# Shaping a minibinder against an OsmC family peroxiredoxin

The surface covered by our binder ran across several helices of the target, an OsmC family peroxiredoxin from a Gammaproteobacteria bacterium, and onto neighbouring strands and loops. It offered aromatic rings, exposed backbone and charged side chains. Every structure and binding outcome here was computed, and none was measured.

The target: MSERNFNMRLKSTYEGNNNVIASLEVEHRVKGKWQPLDLGIASPGFDIFVYSVFACQHRFFRVNCAERKLLLNSAEGSIVIGADKDWNMESLQVHFSGQLGSGQASQDDIDYILSRMQQCPVSVNIREAPVTESTITLD

The starting 80-residue binder: QALLFNNNDIEKKQFLKLMLLLQEKMDEMAEEIEAAGGGGFDDDEDEEEEEEAAQLANQLRFFQRAFAALKSAMQDLLRQ

The binder laid two helices on this surface. Helix 1 ran from the target's Arg59 and Arg62, past Tyr51, to Ile48. Helix 2 ran back from the target's Trp87 loop, over Phe46 and Phe49, to Arg59. Each round mutated the current lead, initially this design, and was compared with it.

## 1. N7L

The binder's Asn7, in a loop before helix 1, grazed the target's Val20. Given N7L, the binder was predicted to bind far worse. Leucine found no steady partner, and binder Ile10 lost target Ala22, small changes that hardly explained the drop.

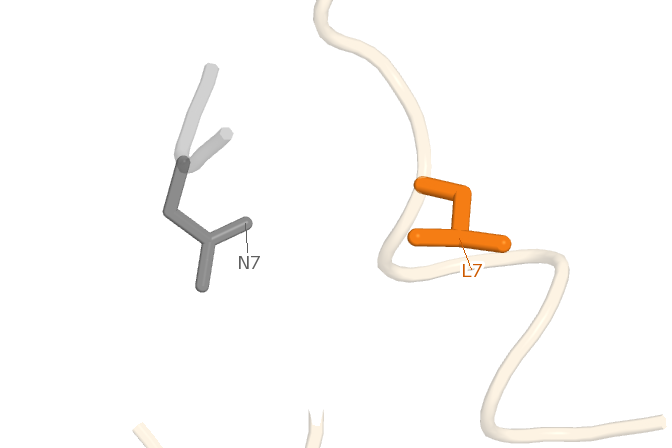
N7L with the old binder laid onto the new pose, the old side chain gray and the new orange; target residues, blue in these close-ups, are too distant to appear. Only one of the repeated predictions is pictured each time, with dashes for its possible hydrogen bonds; some don't hold up in repeat predictions, and the text doesn't count them.

## 2. L18I/L21F/F62L

On helix 1, Leu18 touched the target's Tyr51, and Leu21 its Leu39, Gly40, Ile41 and Ile48. On helix 2, Phe62 met the target's Phe46, Phe49, Trp87 and Met89. Predicted binding with L18I/L21F/F62L worsened sharply. No reliable pose emerged, perhaps because three hydrophobic contacts were reshaped at once.

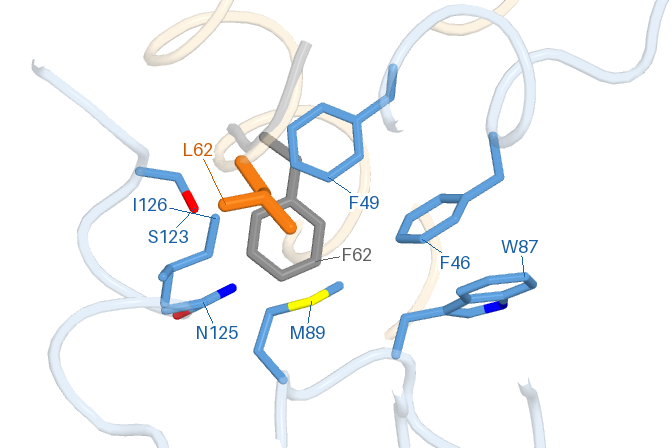
F62L, laid onto the earlier pose, among target Phe46, Phe49, Trp87 and Met89.

## 3. Q59W

The binder's Gln59, on helix 2, rested against the target's Trp87. Q59W, we should note, weakened predicted affinity. Tryptophan reached target Phe46 as well, but binder Gln55 and Asn58 lost their hydrogen bonds to the backbone of target Lys85 and Asp86. The large ring may have nudged that loop away.

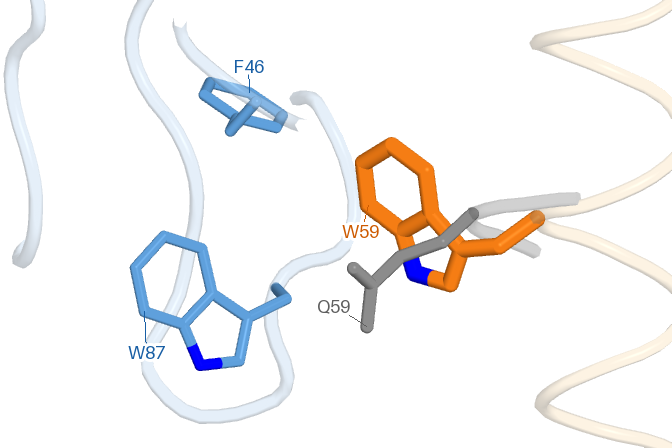
Q59W beside target Phe46 and Trp87.

## 4. F15L/A69Q/L77E

Phe15, on helix 1, lay on the target's Ala55 and Arg59. On helix 2, Ala69 touched target Pro121 and Leu77 touched target Arg59. With F15L/A69Q/L77E, the modelled complex weakened greatly and had no dependable pose. Lost hydrophobic packing or crowding near the proline could each have contributed.

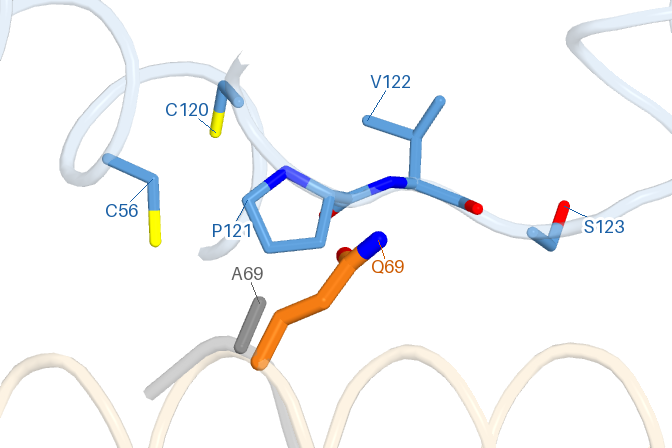
A69Q, laid onto the earlier pose, near target Cys56, Pro121 and Val122.

## 5. I10Y/N58I/R65E

Ile10, on helix 1, covered the target's Ile21, Ala22 and Leu24. On helix 2, Asn58 hydrogen-bonded to target Asn88 and the Asp86 backbone, while Arg65 had no steady partner. Modelled with the target, the I10Y/N58I/R65E variant seemed a much weaker binder. Its placement was uncertain. Isoleucine's side chain cannot replace asparagine's hydrogen bonds, though that was only one possible cause.

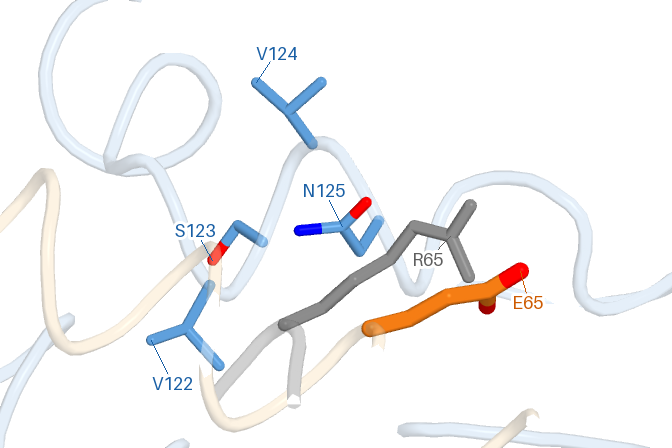
R65E near target Val122, Ser123, Val124 and Asn125.

## 6. E11R

Glu11, on helix 1, touched the target's Ile21 and formed salt bridges with its Arg59 and Arg62. Computed affinity following E11R turned out far lower. No convincing pose remained, probably because a positive charge now faced two arginines.

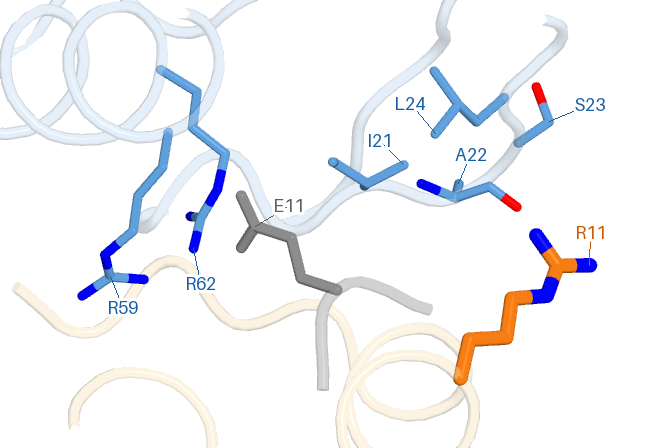
E11R, laid onto the earlier pose, facing target Ile21, Arg59 and Arg62.

## 7. L18T

The binder's Leu18 sat midway along helix 1, against the target's Tyr51. With L18T alone, the binder was expected to bind much less well. Threonine touched target Ser52 instead, and binder Glu51 came near the like-charged target Asp86. A short, polar side chain was probably a poor cover for the tyrosine ring.

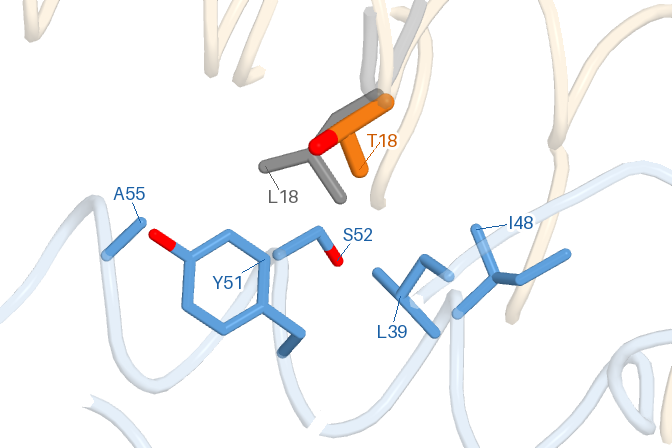
L18T near target Ile48, Tyr51 and Ser52.

## 8. L21I

The binder's Leu21 nestled between the target's Leu39 to Ile41 loop and Ile48. Modelled binding with L21I worsened severely, leaving no trustworthy pose. Isoleucine is just as hydrophobic but branches closer to the backbone, so shape apparently mattered here.

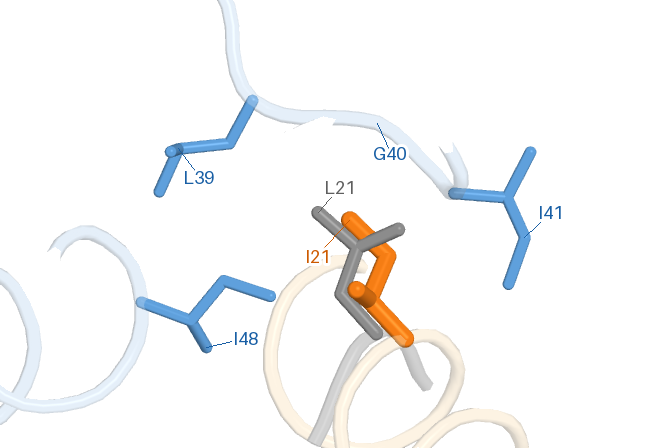
L21I among target Leu39, Gly40, Ile41 and Ile48.

## 9. E11D

The binder's Glu11 paired with both Arg59 and Arg62 of the target. E11D left predicted affinity about as it was. The shorter aspartate kept only the bridge to Arg62, and binder Ile10 lost target Ala22. Alongside E11R, this suggested that charge mattered more than reach. The lead kept glutamate.

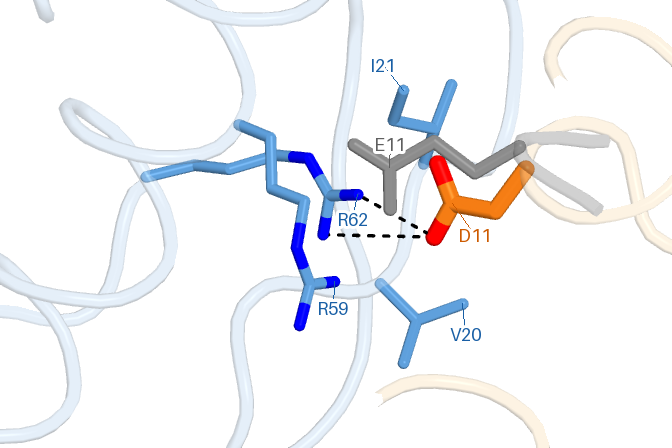
E11D near target Ile21, Arg59 and Arg62.

## 10. F63Y

Phe63, on helix 2, lay against the target's Gly45, Phe46 and Phe49. Owing to F63Y, the modelled complex strengthened. Tyrosine kept those contacts and hydrogen-bonded to the backbone of Gly45 and Phe46, while binder Gln55 gained a hydrogen bond to target Asp86. The added hydroxyl probably satisfied exposed backbone without sacrificing ring packing. This variant became the current lead.

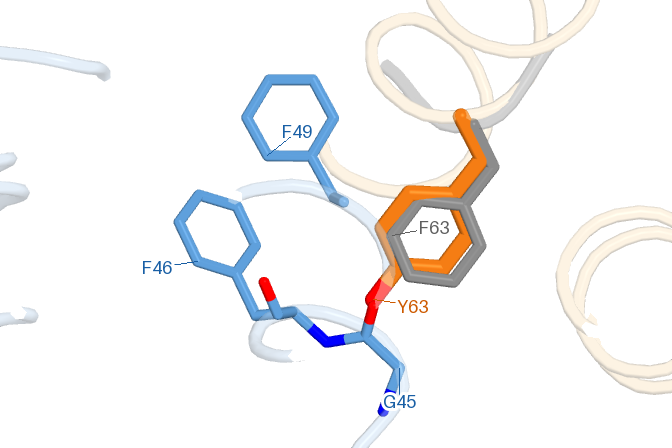
F63Y against target Gly45, Phe46 and Phe49.

## 11. D76M

Asp76, late in helix 2, only brushed the target's Arg59. In the modelled complex, the D76M variant appeared to be a weaker binder. Methionine made equally little contact, and helix 1 lost packing against target Ile21, Ala22 and Leu24. Removing a negative charge near the arginine may have mattered.

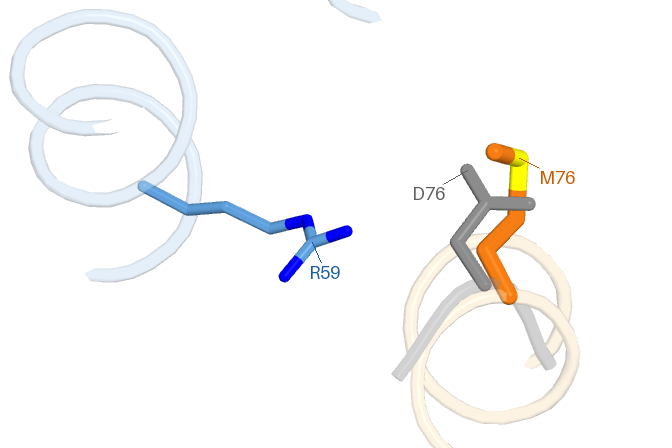
D76M near target Arg59.

## 12. N8D/L70F/Q80E

In the current lead, Asn8 skimmed the target's Val20 and Arg62, and the terminal Gln80 its Arg59. Leu70, on helix 2, sat on target Ser52 and Cys56. Predicted affinity following N8D/L70F/Q80E came out much lower, with no credible pose. Phenylalanine may have been too bulky, but the new charges could not be excluded as causes.

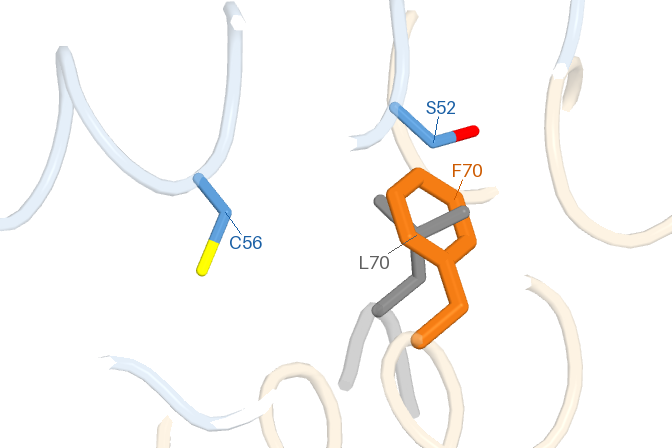
L70F beside target Ser52 and Cys56.

## 13. Q23E/F62Q/Y63F

Gln23, on helix 1, had no lasting target contact. The binder's Phe62 touched target Phe49 and Met89, and Tyr63 held the target's Gly45, Phe46 and Phe49. Given Q23E/F62Q/Y63F, the binder was predicted to bind far worse. Glu23 still had no partner, Gln62 merely grazed target Asn88, and Phe63 shifted to target Trp87. Losing both a ring and a hydroxyl plausibly loosened the aromatic cluster.

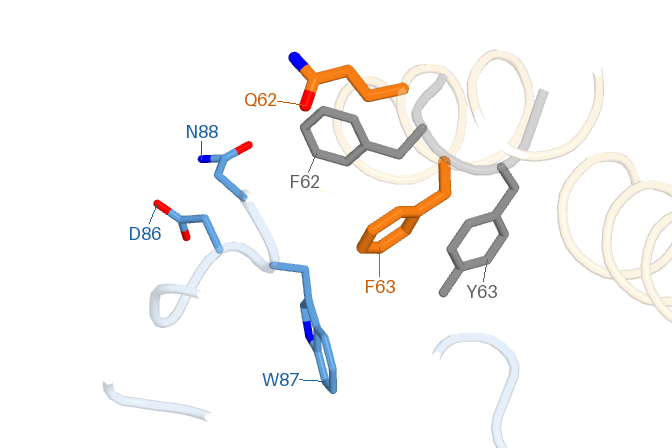
Y63F and F62Q, with the old binder laid onto the new pose, near target Asp86, Trp87 and Asn88.

## 14. L18N/Q59W/D76W

The binder's Leu18 touched target Tyr51, its Gln59 touched target Trp87, and its Asp76 lay just within reach of target Arg59. Computed binding with L18N/Q59W/D76W worsened greatly, and no pose could be trusted. Each position had already fared badly in a single mutation, so the costs may have accumulated.

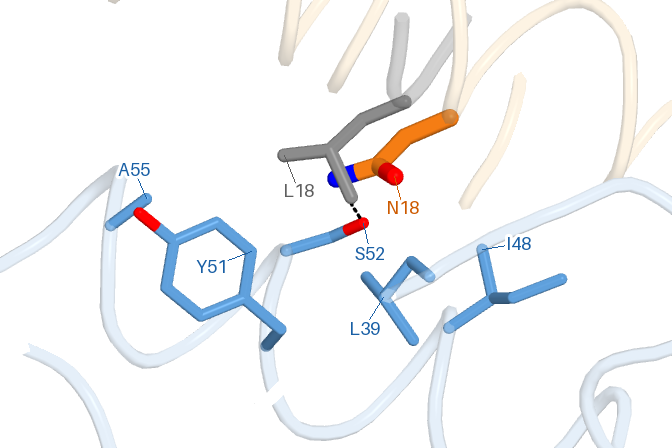
L18N near target Ile48, Tyr51 and Ser52.

## 15. A54R/F62Y/A69G

Along helix 2, Ala54 had no steady partner, Phe62 touched the target's Phe49 and Met89, and Ala69 its Pro121 and Val122. Together, A54R/F62Y/A69G improved predicted affinity.

Arg54 formed a salt bridge with target Asp86, despite lying near the positive Lys85. Tyr62 contacted target Phe46, Phe49, Asn88 and Met89, and hydrogen-bonded to the Met89 backbone. Gly69 made only light contact, perhaps letting the helix settle closer: binder Arg65 gained a backbone hydrogen bond with target Asn125, and Leu70 traded target Cys56 for Val122. No mutation could be credited alone, and all three passed into the current lead.

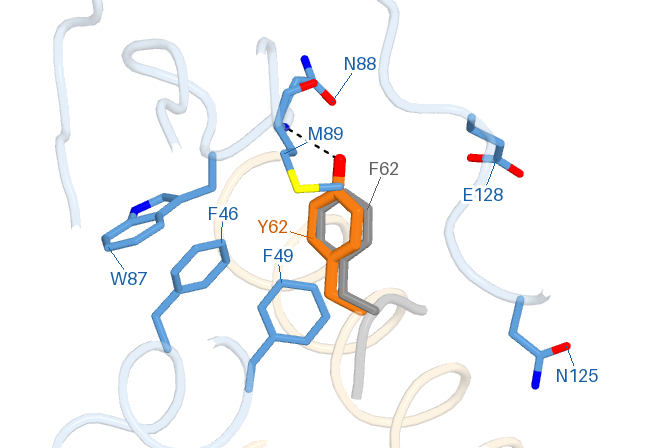
F62Y among target Phe46, Phe49, Asn88 and Met89.

## 16. Q59Y/G69W/A73L

On helix 2, Gln59 met the target's Trp87, Gly69 skimmed its Pro121, Val122 and Asn125, and Ala73 touched its Pro121. With Q59Y/G69W/A73L, the predicted complex weakened substantially. Tyr59 added target Phe46, Trp69 pressed on target Cys56, Pro121 and Val122, and Leu73 moved to target Arg59. Meanwhile binder Tyr63 lost its packing on target Phe46, and Arg65 its bond to target Asn125. The extra bulk may have propped the helix away.

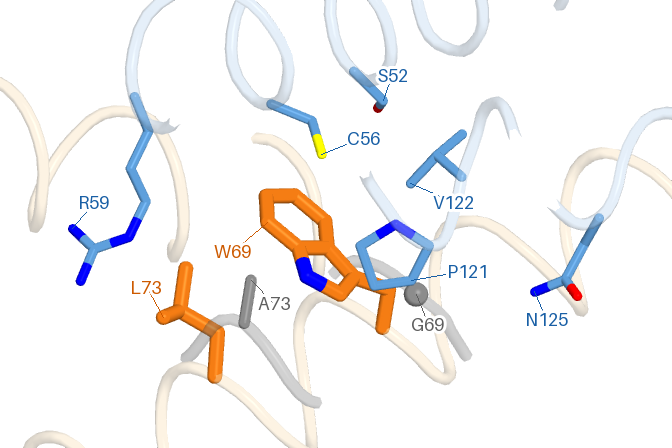
G69W and A73L near target Cys56, Arg59, Pro121 and Val122.

## 17. Q59R

The binder's Gln59 still leaned on the target's Trp87. Once modelled, the Q59R variant seemed little different as a binder. Arginine kept the same contact, suggesting that a flexible chain fitted here more easily than a large ring. The lead retained glutamine.

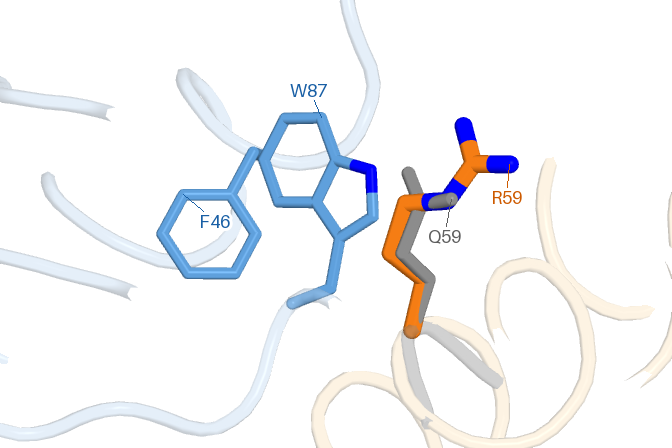
Q59R beside target Phe46 and Trp87.

## 18. N7G/A53I/A73L

The binder's Asn7, in the early loop, and Ala53, on helix 2, had no steady partners, while Ala73 touched target Pro121. Predicted affinity following N7G/A53I/A73L turned out essentially unchanged. Gly7 grazed target Val20, Ile53 found no partner, and Leu73 reached target Arg59. Leucine at 73 was thus tolerable in this company, which pointed suspicion at the aromatic additions in round 16. None of the three was kept.

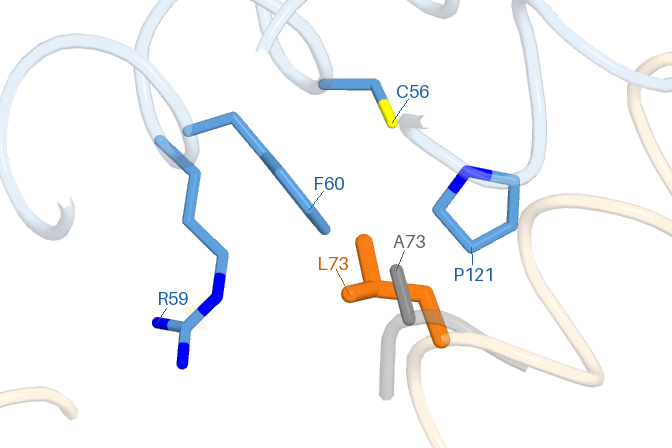
A73L near target Cys56, Arg59 and Pro121.

## What this target wants

The best design came from round 15. It carried A54R/F62Y/F63Y/A69G, had a confidently modelled interface, and was predicted to bind better than the start.

Its sequence: QALLFNNNDIEKKQFLKLMLLLQEKMDEMAEEIEAAGGGGFDDDEDEEEEEEARQLANQLRYYQRAFAGLKSAMQDLLRQ

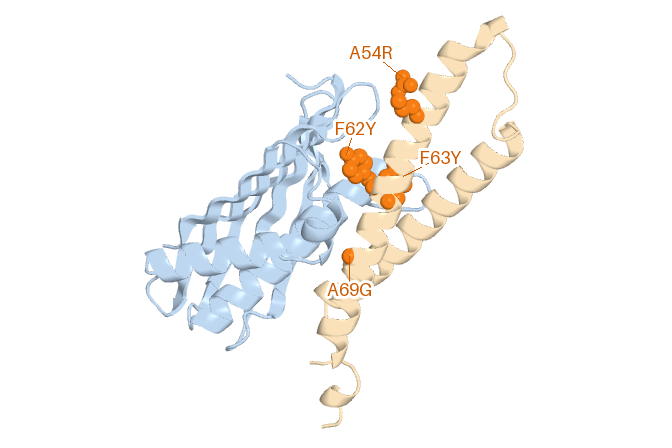
The final complex, with the target pale blue, the binder pale orange and side chains that differ from the start as orange spheres.

On helix 1, the predictions favored an acidic residue at binder position 11, facing the target's arginines, and leucines at 18 and 21, against target Tyr51 and the patch around Ile48. Binder Ile10 and Phe15 added packing, and Gln14, Lys17 and Lys25 added hydrogen bonds, though none was tested alone.

On helix 2, they favored rings at 62 and 63 that cover target Phe46 and Phe49 while bonding to nearby backbone. Tyrosine at 63 had the clearest support; Tyr62, Arg54 and Gly69 were supported only as a set. Polar binder residues at 55 and 58 held the target's Lys85 to Asn88 loop, and position 59 accepted glutamine or arginine.

The predictions argued against a positive charge at binder position 11, threonine at 18, isoleucine at 21 and tryptophan at 59, and less certainly against bulk at 69 and 70. Even at the fringe, replacing binder Asn7 with leucine or Asp76 with methionine lowered predicted binding.